Designing a nanobody against elongation factor 1-beta

The target is elongation factor 1-beta from Thermoplasmata, a nucleotide exchange factor in protein synthesis. The chain used here, possibly a single domain, is: MAEIYSVYELFPDGDSADVATIAAAVAKAVPAGVEVKKTEVREHVFGLKKVYAEFLLNADDEMIGSKLEDALSGIEGVGSIECVSSTNV

The binder is a nanobody, numbered sequentially along its chain, and it starts as: QVQLVESGGGLVQPGGSLRLSCVDSRSIISNYETNWYRQAPGKERELVAALLRNGVTGYADSVKGRFTISRDNAKNTVYLQMRDLKPEDTAVYYCNLESRSPYAPNPWGQGTQVTVSS

The predicted pose of the binder on its target:
Amino acid sequence: MAEIYSVYELFPDGDSADVATIAAAVAKAVPAGVEVKKTEVREHVFGLKKVYAEFLLNADDEMIGSKLEDALSGIEGVGSIECVSSTNV
Amino acid sequence: QVQLVESGGGLVQPGGSLRLSCVDSRSIISNYETNWYRQAPGKERELVAALLRNGVTGYADSVKGRFTISRDNAKNTVYLQMRDLKPEDTAVYYCNLESRSPYAPNPWGQGTQVTVSS
């Protein structure tokens, strides 16, 4: 089994987003083959907030990374996402 | 490698205005959070303005209400409009991209000098 450990940051849409609600939605949004390891609201800069999340991905599905990104981007209130690391484990 | 070039600095009297420009030679500036920093003599570099990829902006308390960061994607340029300048704004100003890779940090450029003096 090939596994990837990925870290994402989710940035809220400036006008609409409750970061706590976004963080709570992460676990419901992930596709099959993705385990949420950590979800946390963090400070970014100047009082702006972001959601920091860690995932374990079953990379036997070659599309698992893109499926995760589509799911995270689809969470209501998310303005952008960034993959900040991705490591084979 | 990202190379950002700052320009638009100069000597200005207190209360004056300047607009700084930050141009990316590889035309990728809109794909990144772009931040303005400044460094006064003998002080540490400090973040003064941020423009996130999604267009959200943030400012240090010392410049809020006086500085405005914006982006013109057609020109691949980020601006820092500075109004009501004060002597304490005197510094070298730098723009820099938020790096996504821990192994390829973006180098700092030369910056552009802003001097506010009577």

The site on the target has a largely hydrophobic stretch, H44, V45, F46 and L48, along with residues between E9 and G14 and a strand from G79 to S85. Nothing here was tested at the bench, and every structure and effect on binding is a model's prediction.

At the start, the nanobody's L47, A50 and A60 rest against target F46, while its L52 and V56 meet L48. Binder E33 hydrogen-bonds to H44, and R53 forms a salt bridge with E82. Changes are written in the nanobody's numbering, and each variant is compared with the parent, the best design so far.

We begin with S101N in CDR3, which leaves predicted binding about the same. Neither serine nor asparagine makes a lasting contact with the target, so we keep the parent.

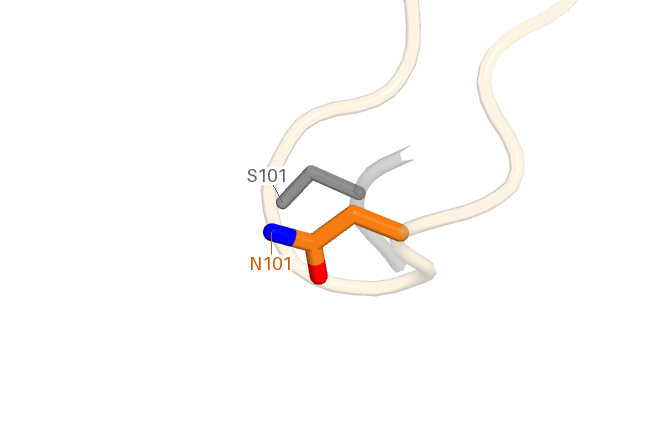
S101N has no target residue near enough to draw; in the close-ups, the old side chain is gray, the new one orange and target residues blue. The close-ups each come from a single predicted structure, whose polar contacts are dashed; the discussion ignores those that don't recur across predictions.

G58A, in CDR2, also makes no real difference to predicted binding. Glycine only grazes target F46 and L48, whereas alanine packs against both. However, binder A50 loses its contact with F46 and R53 loses its salt bridge, which may cancel the gain. Glycine stays.

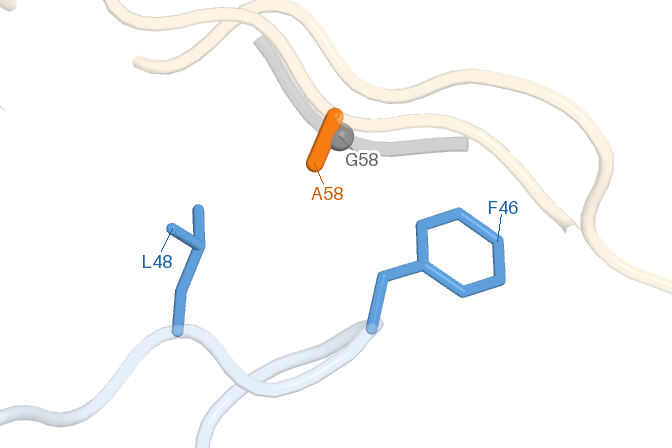
G58A beside target F46 and L48.

A50W is predicted to impair binding severely. This CDR2 alanine sits against target F46, and with tryptophan the model finds no reliable way to place the nanobody. The likely reason is that a space suited to a methyl group cannot hold an indole ring.

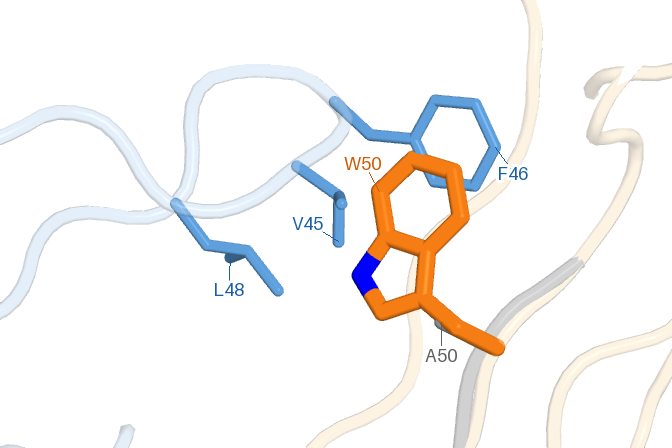
A50W laid onto the parent's pose, with target V45, F46 and L48.

With T57V, predicted binding is essentially unchanged. Threonine and valine have similar shapes, and each just brushes target L48 from CDR2. The hydroxyl seems to matter little, and the change is not kept.

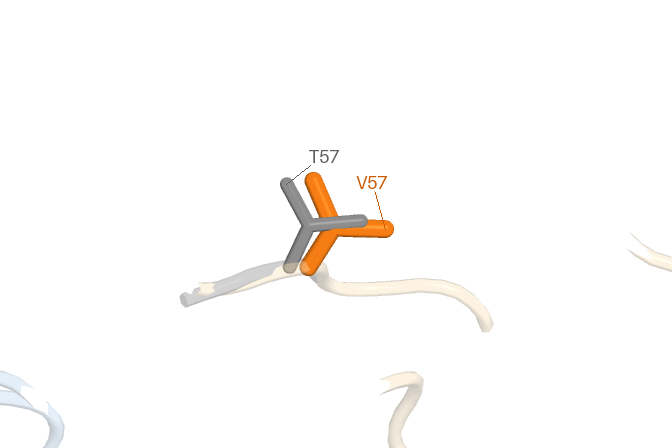
T57V, with no target residue near enough to draw.

N54E, also in CDR2, is about level with the parent in predicted binding. Asparagine hydrogen-bonds to the backbone of target P12 and lies against G79. Glutamate keeps G79, reaches F11 and bonds to S80 instead. Binder R100 also picks up F11 and S80, but L47 loses V45 and L52 loses F11. This looks like an even trade, and asparagine remains.

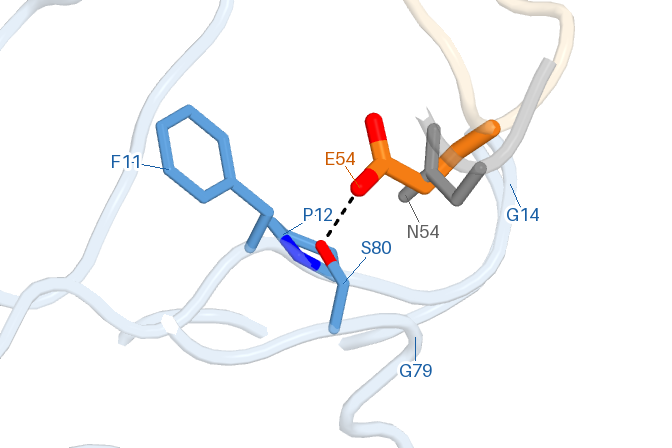
N54E among target F11, P12, G14, G79 and S80.

Predicted binding is far weaker with G58F. Where glycine lightly touched target F46 and L48, phenylalanine leaves no dependable model of the complex. An aromatic ring might seem a natural partner for those residues, but it probably has no room.

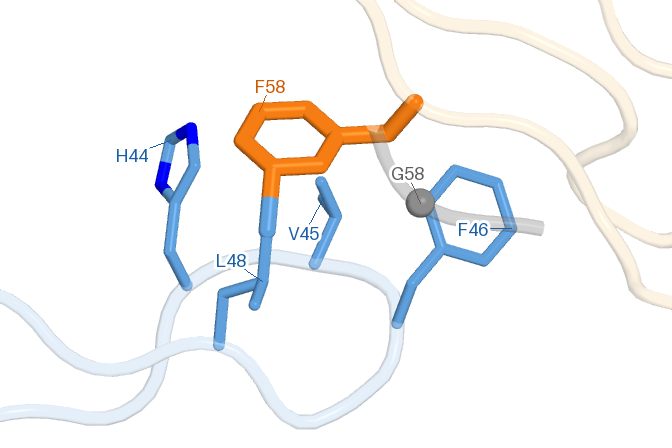
G58F with target H44, V45, F46 and L48.

P102E, in CDR3, is predicted to improve binding. Proline has no stable contact, while glutamate skims target V84 and S85, and the backbone of binder R100 gains a hydrogen bond to E82. Proline restricts the backbone and lacks an amide hydrogen, so replacing it may let the loop settle along the target's strand. This variant becomes the parent.

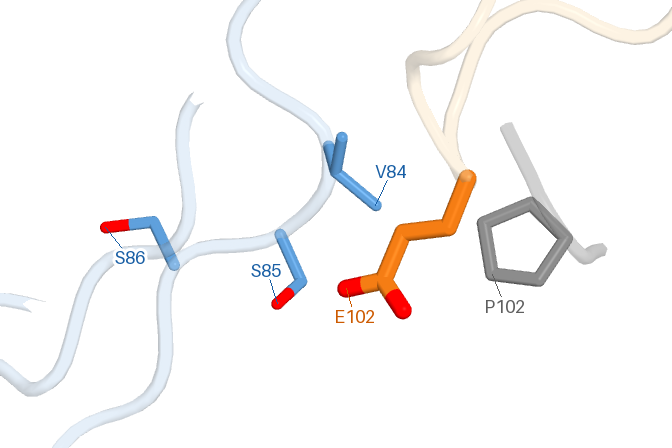
P102E near target V84, S85 and S86.

G58I makes predicted binding much weaker. The parent's glycine just reaches target F46, and with isoleucine no convincing complex emerges. A side chain that branches so near the backbone is probably too bulky here.

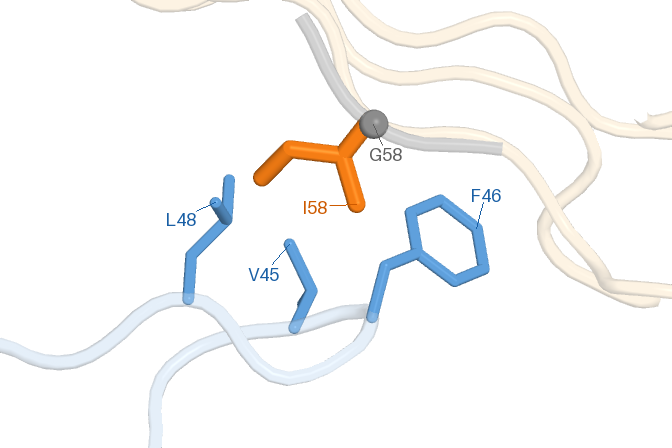
G58I laid onto the parent's pose, with target V45, F46 and L48.

For N54S, predicted binding is stronger. Serine keeps the packing against target G79 but gives up the hydrogen bond to the P12 backbone. The contacts alone don't explain the gain, though a shorter side chain may sit more easily here. We carry S54 forward.

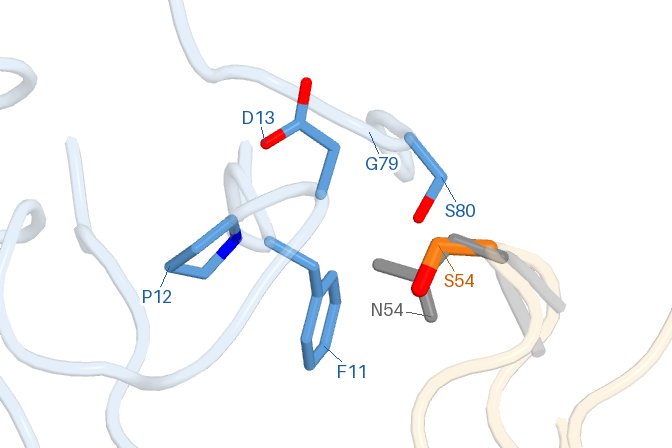
N54S among target F11, P12, D13, G79 and S80.

S54Y is predicted to impair binding sharply. Yet where serine only packs against target G79, tyrosine also meets D13 and S80 and hydrogen-bonds to the G79 backbone. Touching more of the target does not guarantee a better design. Since the flexible glutamate was tolerated, the rigid bulk of the ring may be the trouble. Serine stays.

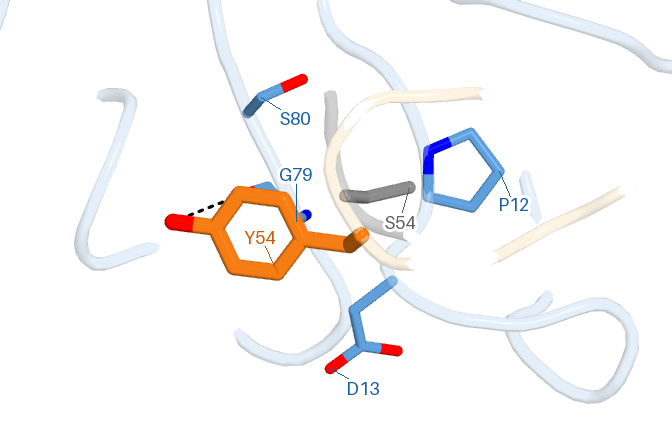
S54Y with target P12, D13, G79 and S80.

R100S, in CDR3, strengthens predicted binding. Arginine forms a salt bridge with target E9, but it also brings its positive charge close to target K50. Serine hydrogen-bonds to E9 and still packs against E82. It plausibly keeps the useful partner while removing the repulsion, and it joins the parent.

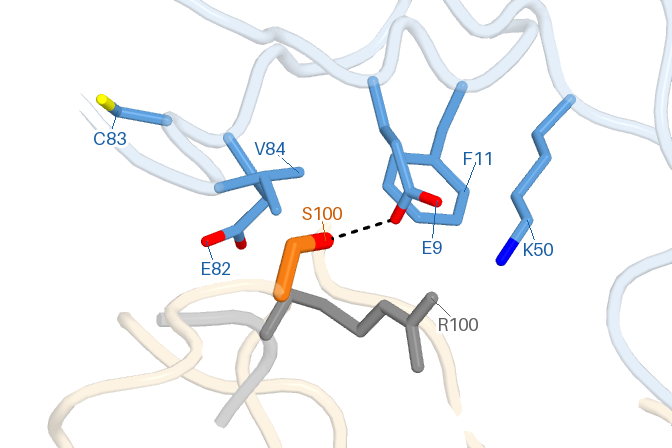
R100S with target E9, F11, K50, E82, C83 and V84.

Next door, S101T gives weaker predicted binding. Both residues make only glancing contact with target C83 and V84. Binder L52 regains F11, but E102 loses its packing against S85. Threonine's branch may disturb how the loop lies on the strand, so we keep serine.

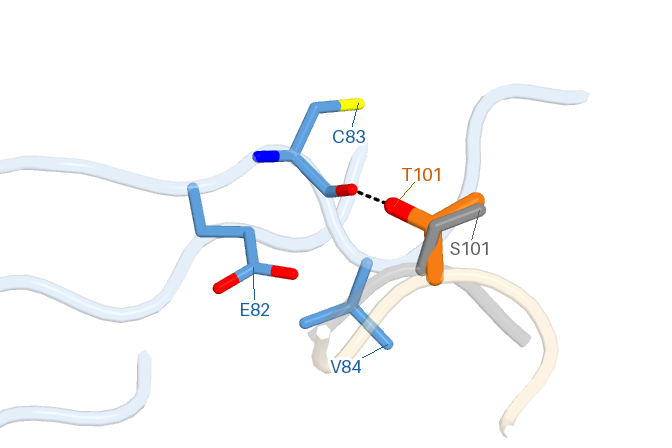
S101T beside target E82, C83 and V84.

With G58L, predicted binding falls a long way. Glycine's slight contact with target F46 again gives way to a complex the model cannot place with confidence. Leucine branches farther out than isoleucine, which points to size more than branching as the problem.

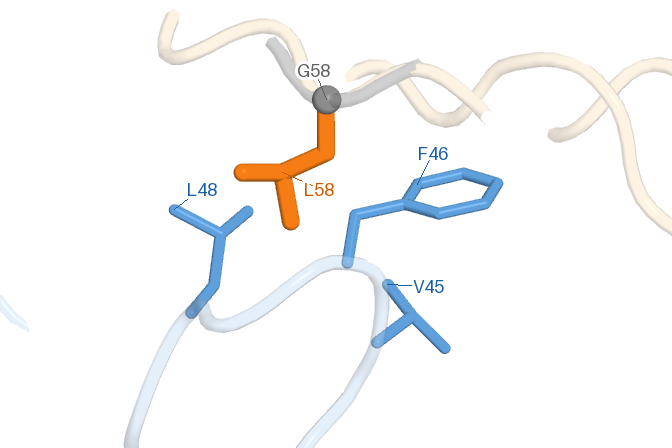
G58L laid onto the parent's pose, with target V45, F46 and L48.

E33Q, in CDR1, is predicted to improve binding. Glutamate both hydrogen-bonds to target H44 and packs against it, and glutamine retains just the hydrogen bond. The contacts offer no clear reason for the gain, but a neutral amide may cost less to bury than a charged carboxylate. Q33 is carried forward.

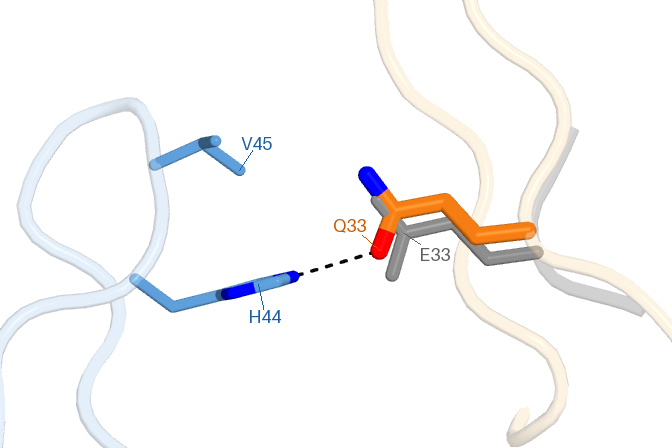
E33Q with target H44 and V45.

G58V leaves predicted binding far weaker. Glycine sits at the edge of target F46, and even valine yields no trustworthy arrangement of the two proteins. Taken together, the changes here suggest room for a methyl group at most.

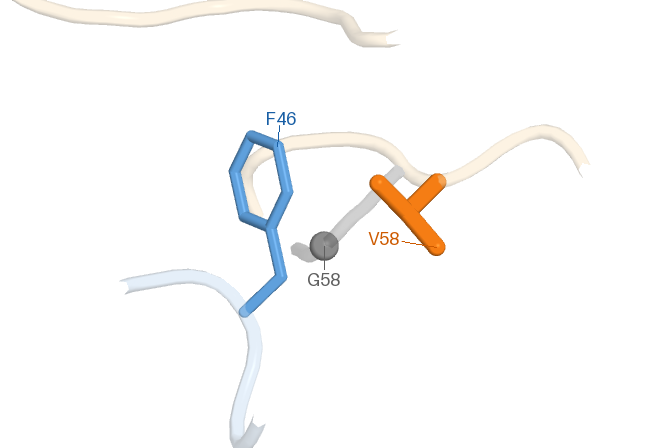
G58V next to target F46.

S99Y, in CDR3, is predicted to impair binding greatly. Serine only brushes target E82, and tyrosine finds no lasting contact. Meanwhile, binder S100 loses its hydrogen bonds to E9 and E82, including the one through its backbone. The large ring probably shifts the loop away from those partners, and the parent stands.

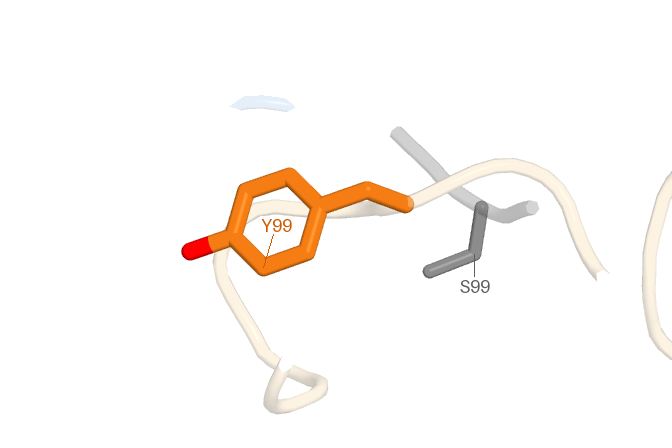
S99Y with the parent laid onto the variant's pose, and no target residue near enough to draw.

The best design overall carries E33Q/N54S/R100S/P102E. Its predicted binding is far stronger than that of the starting nanobody, and its interface is modelled with confidence. Its sequence is: QVQLVESGGGLVQPGGSLRLSCVDSRSIISNYQTNWYRQAPGKERELVAALLRSGVTGYADSVKGRFTISRDNAKNTVYLQMRDLKPEDTAVYYCNLESSSEYAPNPWGQGTQVTVSS

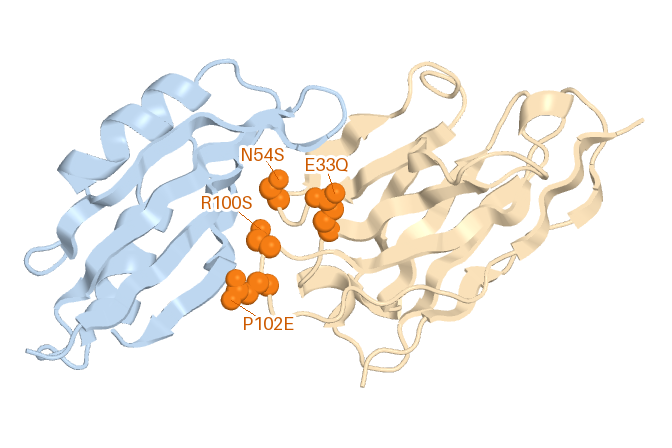
The final complex, with the target in pale blue, the nanobody in pale orange and the side chains at positions 33, 54, 100 and 102 as orange spheres.

So what does this target want from a binder? The predictions favor a close hydrophobic fit around its V45, F46 and L48, supplied by the nanobody's L47, A50, L52, V56 and A60. Beside that patch, they favor glycine or alanine at binder position 58 and alanine over tryptophan at 50. They prefer a neutral glutamine at 33 to hydrogen-bond with target H44, and a small serine at 54 against G79, with R53 lying against E82.

Along the target's strand, the predictions favor serine at binder position 100, bonding to E9 and E82 without placing a positive charge near K50. At 102 they prefer glutamate to proline, with its backbone hydrogen-bonded to the backbone of V84 and the residue packed against S85. Serines at 99 and 101 appear to help the loop hold that position. The changes they argue against are large rings at 50, 54 and 99, threonine at 101, and hydrophobic side chains bigger than alanine at 58.